# Minibinder designs against an (S)-ureidoglycine aminohydrolase cupin domain

The target is an (S)-ureidoglycine aminohydrolase cupin domain-containing protein from leotiomyceta.

Target sequence: MPCGQGNDTGSSEPNTVPYGSWESFPEQPFPMYAGTKSIIYRSADGKVVVGMLREKGKDTLVWPVDEFLFVTQGTIHIEVHGGESFTLGKGDLMVMKKGQTITFDCSEDFANVAVFMDLEDKVTLV

Starting binder: MSPEERAEVRRRIAEFFRQAFREYREAQRRGDPEEIERARQKLYRRMMAAIMQGSDPEELLRDLR

Structure prediction before any mutation:
């Protein structure tokens, strides 16, 4: 019956969990990608962050952390420098590894769930 | 990842940040609002990558003189 409306995001209470539709969590601006982010979990040591992200644009970055990415909407084109190029759509997933140089190109409606791992410090802007 | 590999990743991230800063200044000189906003977004992404690697943003900015 209760479906988890995403209103307890990031709670430290030991017996609560965030749950719900990927679209159901409160959004904050994510201006570096002209989009939004919904952070649903941060580990106590700050090394793991889980969220839903709506991202736009094209860029090339050196990946600072490991990142699991699962596409929930739209498409993203990926070029792993020194490796393969491919396009992911809804239901597709990948892992970006710390130190890889990756070019990405998001469709206007691109959305994904991501897990960021192996952060060197606590990060509040992801 | 070895300490040497970590140091190399940190250097590459800092270099991407410095290049984005130079591009942002050039975009400001050209004055196109869309170009400036794209360059600002790129710069911010690279600053965040450096922070996630444990870099001090004040040190990155001081090195850009």
């Amino acid at each position: 019956m209760p479906c988890g409306q995403g209103n307890d995001t990031g709670s430290s209470e030991p017996n609560t969990v965030p749950y719900g539709s990927w679209e159901s969590f409160p959004e904050q601006p994510f201006p570096m990608y002209a989009g939004t982010k919904s952070i649903i979990y941060r580990s106590a040591d700050g090394k793991v962050v889980v969220g839903m992200l709506r991202e736009k644009g094209k860029d090339t970055l050196v990946w600072p952390v490991d990142e699991f990415l699962f596409v929930t909407q739209g498409t993203i084109h990926i070029e792993v420098h020194g490796g393969e190029s491919f396009t992911l759509g809804k239901g597709d997933l990948m892992v970006m590894k710390k130190g890889q140089t990756i070019t990405f190109d998001c469709s206007e409606d691109f959305a994904n769930v991501a897990v960021f791992m192996d952060l060197e410090d606590k990060v509040t802007l992801v | 990842m070895s300490p040497e590999e970590r140091a190399e990743v940190r250097r590459r991230i800092a270099e991407f940040f410095r290049q984005a800063f130079r591009e942002y200044r050039e975009a400001q000189r050209r004055g196109d609002p869309e170009e400036i906003e794209r360059a600002r977004q790129k710069l911010y992404r690279r600053m965040m990558a450096a922070i996630m690697q444990g870099s001090d943003p004040e040190e990155l900015l001081r090195d850009l003189r």

All structures and effects on binding described here are computed, not measured.

Mutant 1. The p.Ile13Ala variant shows essentially unchanged predicted binding. In the binder's first helix, Ile13 rests against target Val62 and Pro64, whereas alanine reaches only Val62. Other contacts rearrange: binder Phe16 gains target Thr101, for example, while binder Arg12 loses its hydrogen bond to the backbone of target Gly99. The extra bulk of isoleucine appears dispensable, but the starting design remains the current lead.

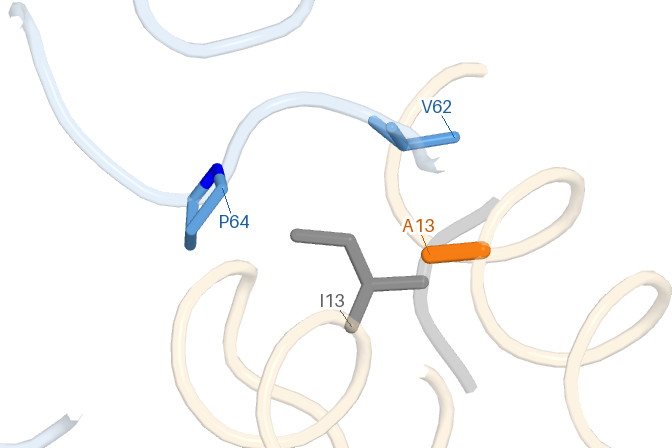
The p.Ile13Ala site beside target Val62 and Pro64, with the old side chain gray, the new one orange and target residues blue. Only one of the repeated predictions is pictured each time, with dashes for its possible hydrogen bonds; the text goes by what most predictions agree on, which may be fewer bonds.

Mutant 2. p.Phe16Ile likely makes the binder much looser than the current lead. Phe16, also in the first helix, lies across the target strand at Thr60, Leu61 and Val62. With isoleucine, no reliable complex is predicted. A shorter, branched side chain probably cannot cover the strand as the flat ring does.

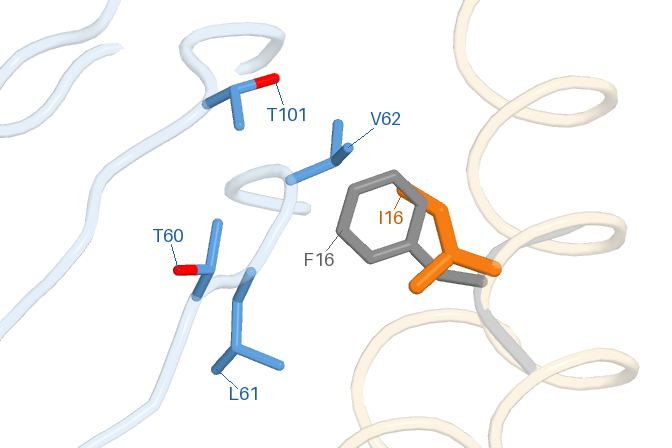
p.Phe16Ile laid onto the earlier design's pose, with target Thr60, Leu61, Val62 and Thr101.

Mutant 3. p.Val9Trp + p.Arg12Met in the binder: likely far poorer than the current lead. Val9 sits against target Gly99, while Arg12 touches target Val62 and hydrogen-bonds to Thr101 and the Gly99 backbone. The mutant has no dependable placement. Tryptophan may be too large, and methionine cannot donate those hydrogen bonds, but the two effects cannot be separated.

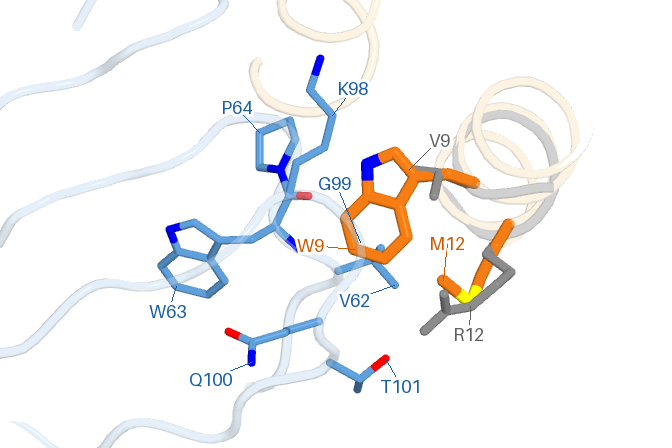
p.Val9Trp + p.Arg12Met laid onto the earlier design's pose, near target Val62, Gly99 and Thr101.

Mutant 4. The p.Ile13Met + p.Arg45Phe variant shows greatly reduced predicted binding. Arg45, in the binder's second helix, forms a salt bridge with target Asp59, hydrogen-bonds to the Met32 backbone and lies against Met32, Tyr33 and Leu61. Phenylalanine can make neither polar link, and no convincing complex emerges. Since position 13 tolerates alanine, Arg45 is the likelier source of the loss, although methionine could also fit badly against target Val62 and Pro64.

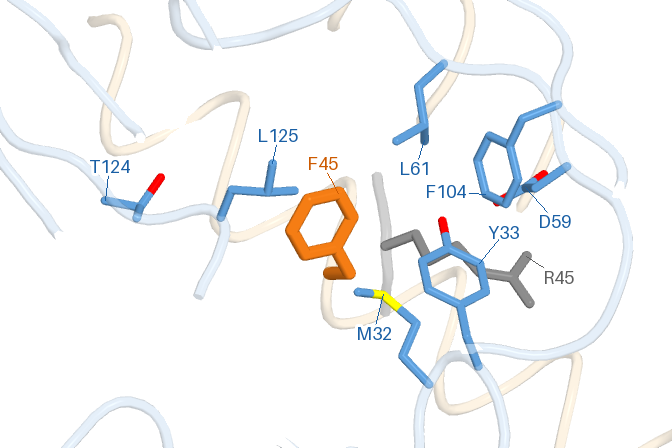
The p.Arg45Phe site among target Met32, Tyr33, Asp59 and Leu61.

Mutant 5. p.Ile13Thr + p.Arg45Leu likely loosens binding greatly relative to the current lead. The prediction again fails to settle on a binding mode. Threonine brings a hydroxyl toward the nonpolar target Val62 and Pro64, and leucine offers no charge to target Asp59. The loss of the arginine is a plausible shared cause in this mutant and the previous one, though neither isolates it.

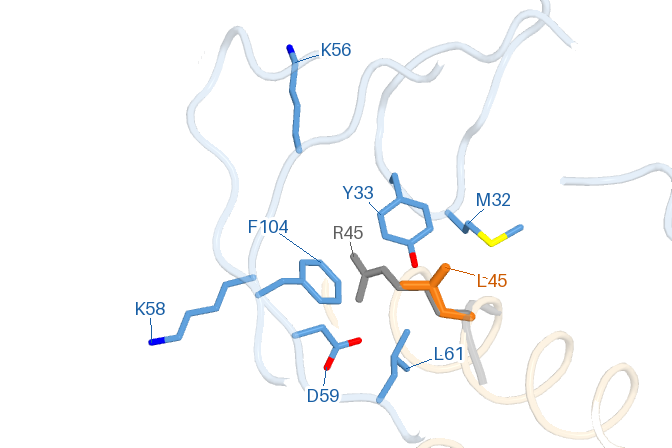
p.Arg45Leu laid onto the earlier design's pose, near target Met32, Tyr33, Asp59 and Leu61.

Mutant 6. p.Arg46Met in the binder: likely a far poorer binder than the current lead. Arg46, in the second helix, also forms a salt bridge with target Asp59, and it hydrogen-bonds to the Thr60 backbone and rests on Leu61. Methionine is long and flexible too, yet gives no trustworthy complex. This suggests that the polar end of the side chain matters here.

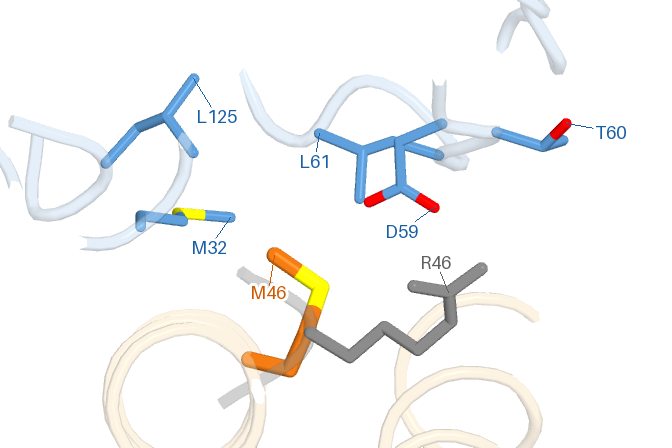
The p.Arg46Met site near target Asp59, Thr60 and Leu61.

Mutant 7. The p.Lys42Leu + p.Arg46Lys variant shows sharply reduced predicted binding. Binder Lys42 lies against target Asp59, one helical turn from Arg46. The mutant cannot be placed reliably. Leucine removes a positive charge near the aspartate, while lysine at 46 keeps its charge but may not span target Asp59 and the Thr60 backbone as arginine does. Either could be responsible.

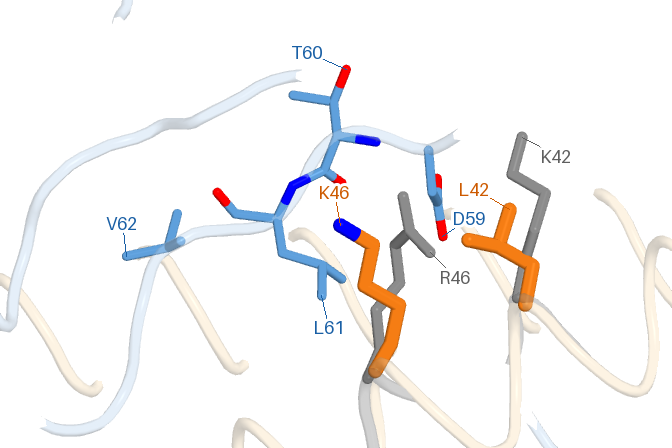
p.Lys42Leu + p.Arg46Lys laid onto the earlier design's pose, along target Asp59 to Val62.

Mutant 8. p.Val9Ile + p.Gln41Arg likely makes the binder tighter than the current lead. Ile9 keeps valine's contact with target Gly99 and extends to Lys98. In the second helix, Gln41 touches only target Met32, whereas Arg41 also reaches Pro31 and Ala34 in the same loop. Both longer side chains cover more surface, which may explain the gain, though their shares are unknown. This mutant becomes the current lead.

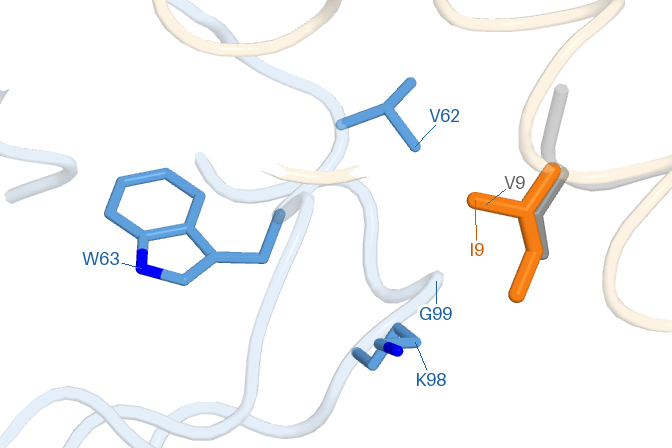
The p.Val9Ile site beside target Lys98 and Gly99.

Mutant 9. p.Met1Ile + p.Phe16Leu + p.Arg41Lys + p.Lys42Arg in the binder: likely much poorer than the current lead. In the lead, the N-terminal Met1 touches target Lys98, Phe16 covers the Thr60 to Val62 strand, Arg41 meets the Met32 loop and Lys42 meets Asp59. Although each replacement is fairly conservative, no credible complex results. Losing the ring is a suspect, given mutant 2, but the others may contribute.

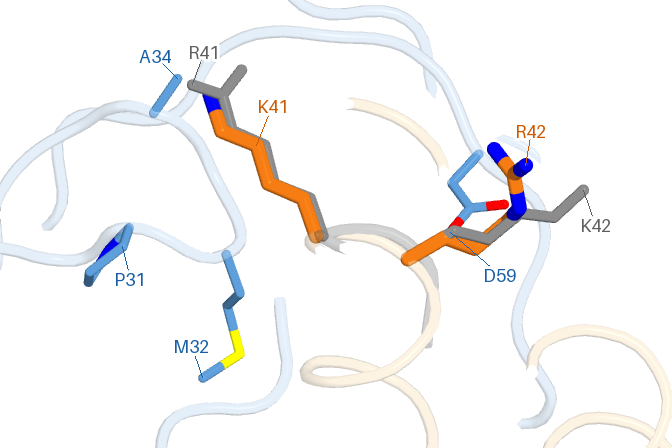
p.Arg41Lys + p.Lys42Arg laid onto the earlier design's pose, with target Pro31, Met32, Ala34 and Asp59.

Mutant 10. The p.Arg46Glu variant shows a large drop in predicted binding. The binder loses a well-defined position on the target. Glutamate probably repels target Asp59, the former salt-bridge partner, and it cannot donate arginine's hydrogen bond to the Thr60 backbone.

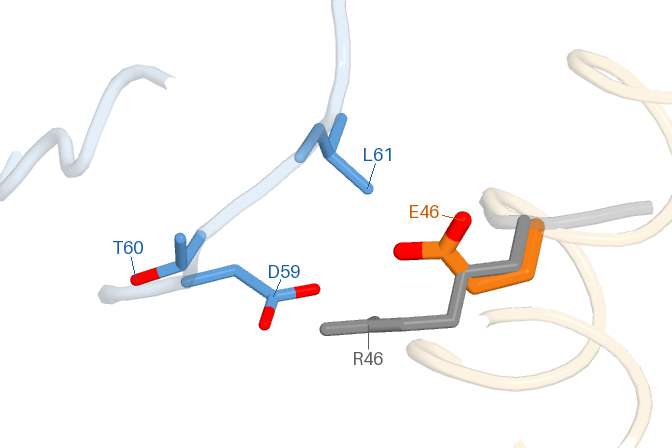
p.Arg46Glu laid onto the earlier design's pose, with target Asp59, Thr60 and Leu61.

Mutant 11. p.Ala49Leu likely makes the binder much looser than the current lead. Ala49, in the second helix, sits against target Pro64. Leucine keeps that contact and adds target Leu61, but the binder shifts. Its Phe16 trades target Leu61 for Thr101, and its Arg41 loses Met32 and Ala34 as its Tyr44 gains Pro31 and Met32. The site seems too cramped for leucine, so the added contact comes at the expense of the overall fit.

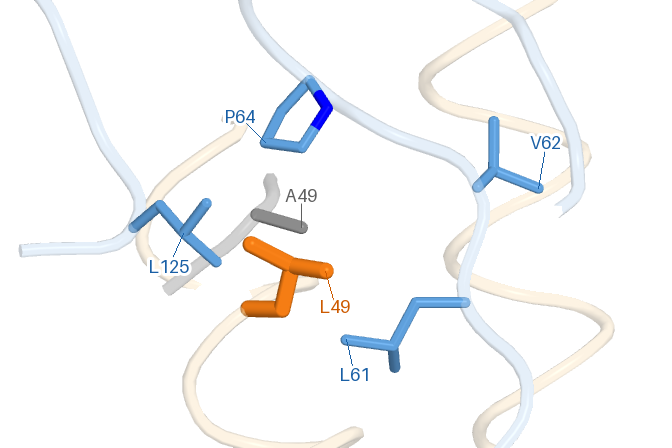
The p.Ala49Leu site among target Leu61, Val62, Pro64 and Leu125.

Mutant 12. p.Arg62Lys in the binder: likely a better binder than the current lead. This position is in the binder's third helix, and neither side chain makes lasting contact with the target. The only change at the interface is the loss of a backbone hydrogen bond between binder Met52 and target Glu120, so the contacts do not explain the gain. The replacement is carried forward.

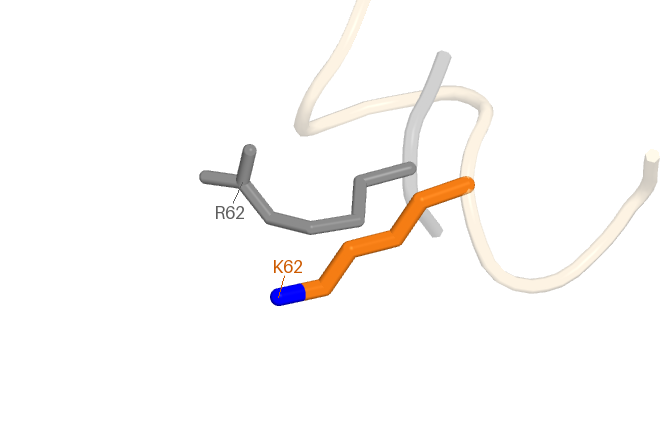
The binder's p.Arg62Lys site, with no target residue near enough to be drawn.

Mutant 13. The p.Gln53Val variant shows improved predicted binding. Gln53, at the end of the second helix, hydrogen-bonds to the backbone of target Pro64. Valine gives up that bond and makes a nonpolar contact with the proline, which may suit this spot better. Elsewhere, binder Met1 gains a backbone hydrogen bond to target Glu120, and binder Arg6 no longer lies close to the like-charged target Lys98. Either could also help. This mutant becomes the current lead.

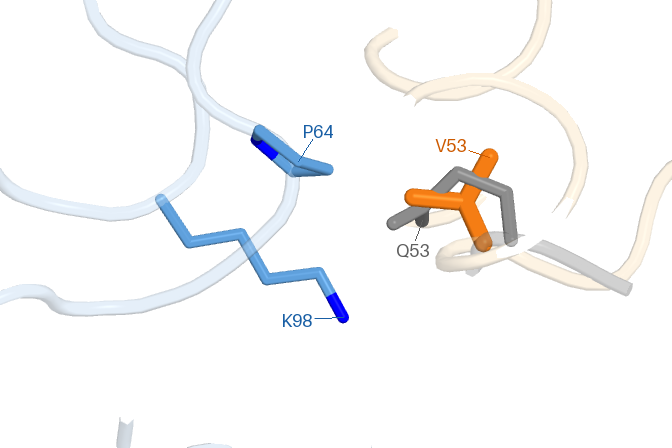
The p.Gln53Val site with target Pro64 and Lys98.

Mutant 14. p.Arg46His + p.Met47Arg + p.Met48Ala + p.Met52Ala likely tightens binding relative to the current lead. All four lie in the second helix. His46 replaces the salt bridge to target Asp59 with a hydrogen bond and keeps the Thr60 backbone bond and Leu61 contact, while binder Lys42 gains a salt bridge to Asp59. Position 47 has no persistent target contact before or after. Ala48 keeps target Met32 but loses Leu125, and Ala52 keeps Pro64 but loses Leu125 and Val126. Binder Phe16 also loses target Leu61, and Met1 loses its bond to Glu120. Contact with the target's C-terminal tail thus seems expendable, though no single replacement can be credited. All four are carried forward.

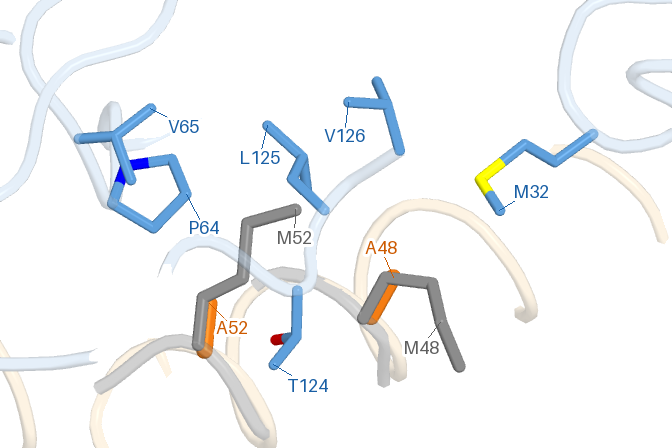
p.Met48Ala + p.Met52Ala near target Met32, Pro64, Leu125 and Val126.

Mutant 15. p.His46Arg + p.Ala49Gln in the binder: likely poorer than the current lead. Arg46 regains its salt bridge with target Asp59, but binder Lys42 loses its own. Gln49 keeps target Pro64 and adds Leu61 and a hydrogen bond to the Val62 backbone. Crowding at 49 would agree with mutant 11, although the exchange of salt bridges may also matter.

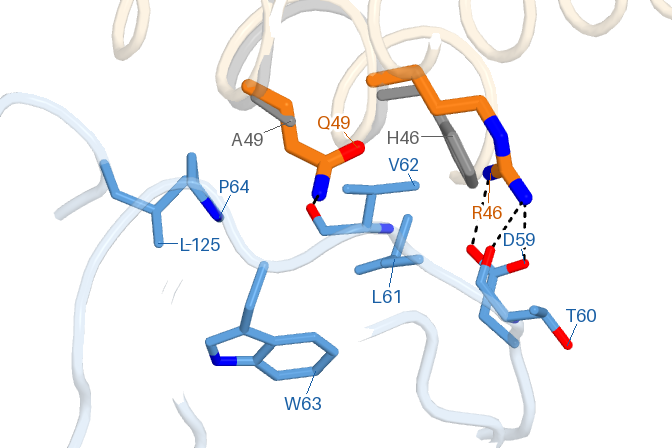
p.His46Arg + p.Ala49Gln near target Asp59, Leu61, Val62 and Pro64.

Mutant 16. The p.Phe16Ser + p.Arg41Leu + p.Ala48Met + p.Ala49Asn variant shows reduced predicted binding. Ser16 only grazes target Thr60, where phenylalanine covers Thr60 and Val62, and Leu41 merely brushes the Met32 loop that arginine lies against. Met48 touches target Met32, as alanine does. Asn49 keeps Pro64 and hydrogen-bonds to the Val62 backbone, while binder Tyr44 gains target Pro31 and Met32. Thinner packing at 16 and 41 may outweigh these additions. A complex is still predicted, so in this setting the Phe16 ring is not indispensable.

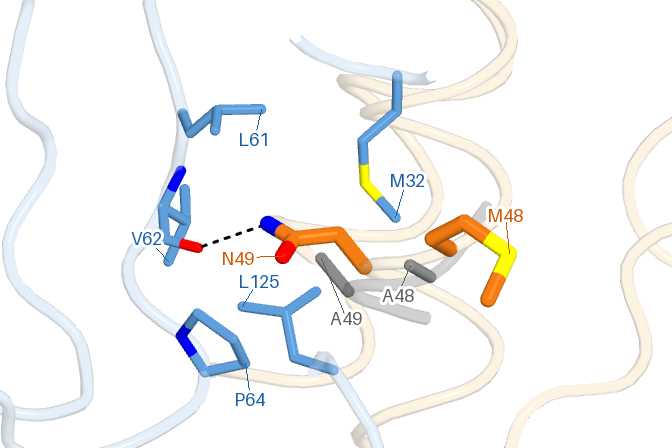
p.Ala48Met + p.Ala49Asn near target Met32, Val62 and Pro64.

Mutant 17. p.Lys42Glu + p.Arg45Gln likely makes the binder far looser than the current lead. Both original residues form salt bridges with target Asp59, and the mutant finds no reliable binding mode. Glutamate puts a like charge near the aspartate, and glutamine is neutral and shorter than arginine. Together they probably undo the charge pairing at this site.

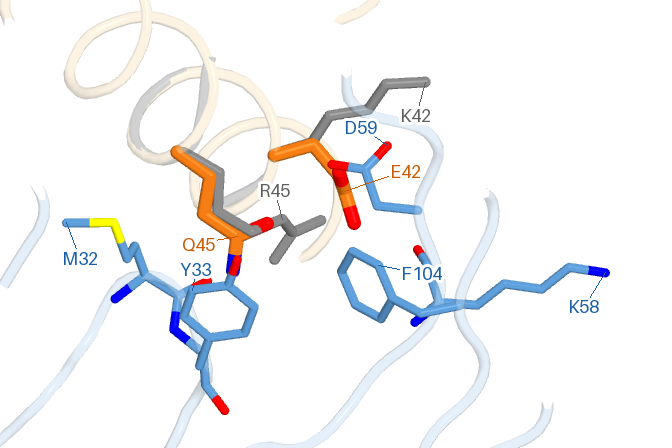
p.Lys42Glu + p.Arg45Gln laid onto the earlier design's pose, near target Met32, Tyr33 and Asp59.

Mutant 18. p.Arg45Phe in the binder: likely far poorer than the current lead. The ring keeps target Met32 and Tyr33 and adds Leu61 and Leu125, but the Asp59 salt bridge and the hydrogen bond to the Met32 backbone disappear. Binder Ala48 also loses target Met32. This mutant isolates position 45 and suggests that extra nonpolar contact cannot make up for arginine's polar links.

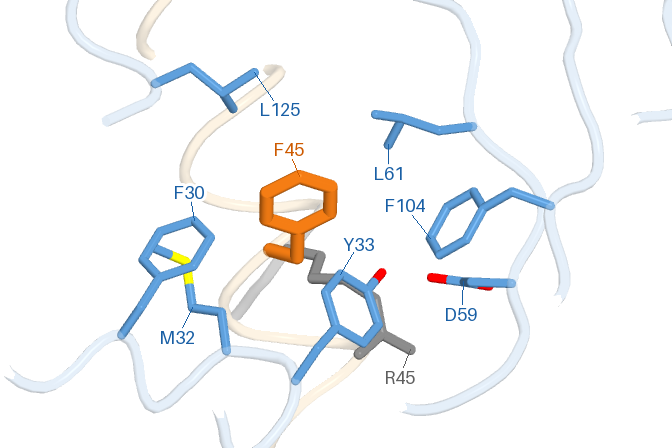
The p.Arg45Phe site among target Met32, Tyr33, Asp59, Leu61 and Leu125.

Mutant 19. The p.Lys42Glu + p.Arg45Met variant shows greatly reduced predicted binding. As in mutant 17, both salt-bridge partners of target Asp59 are gone and no dependable complex is found. Methionine can mimic arginine's nonpolar stem but not its charged tip, and Glu42 probably adds repulsion.

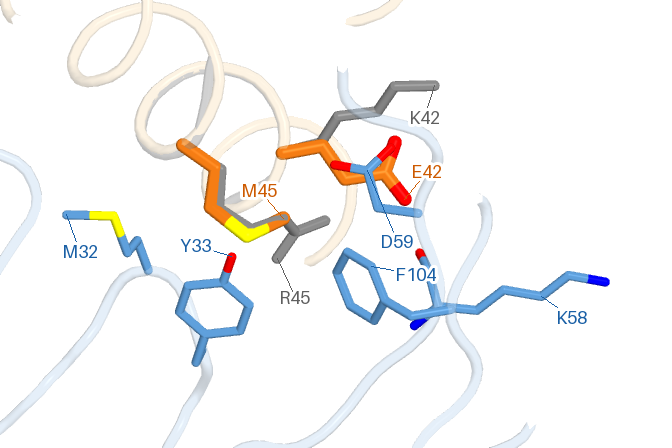
p.Lys42Glu + p.Arg45Met laid onto the earlier design's pose, near target Met32, Tyr33 and Asp59.

The best design overall is mutant 14, which carries p.Val9Ile + p.Gln41Arg + p.Arg46His + p.Met47Arg + p.Met48Ala + p.Met52Ala + p.Gln53Val + p.Arg62Lys. It is predicted to bind far better than the starting design, with a confidently modelled interface.

Final binder: MSPEERAEIRRRIAEFFRQAFREYREAQRRGDPEEIERARRKLYRHRAAAIAVGSDPEELLKDLR

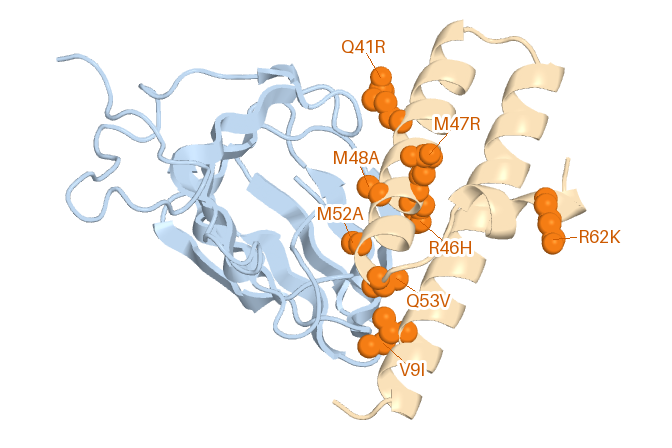
The whole final complex, with the target pale blue, the binder pale orange and side chains that differ from the start as orange spheres.

The predictions favor a binder that surrounds target Asp59 with positive charges and hydrogen-bond donors. Binder Arg45 ties Asp59 to the target's Met32 loop, and Lys42 supplies a further salt bridge. Position 46 suits histidine or arginine, both of which link Asp59 to the target's Thr60 backbone. Nonpolar replacements at 45 or 46, and acidic residues facing Asp59, are disfavored.

Along the neighboring target strand, the predictions favor binder Phe16 over Thr60 and Val62, with Arg12 retained beside Thr101 and some freedom at position 13. Around target Pro64, they favor compact nonpolar side chains: Ala49, Ala52 and Val53. Enlarging position 49 is best avoided, since every mutant that does so is predicted to bind less well despite added contacts. At the edges, binder Ile9 against target Lys98 and Gly99 and binder Arg41 against the Met32 loop are favored as a pair, while long side chains reaching the target's C-terminal tail appear unnecessary.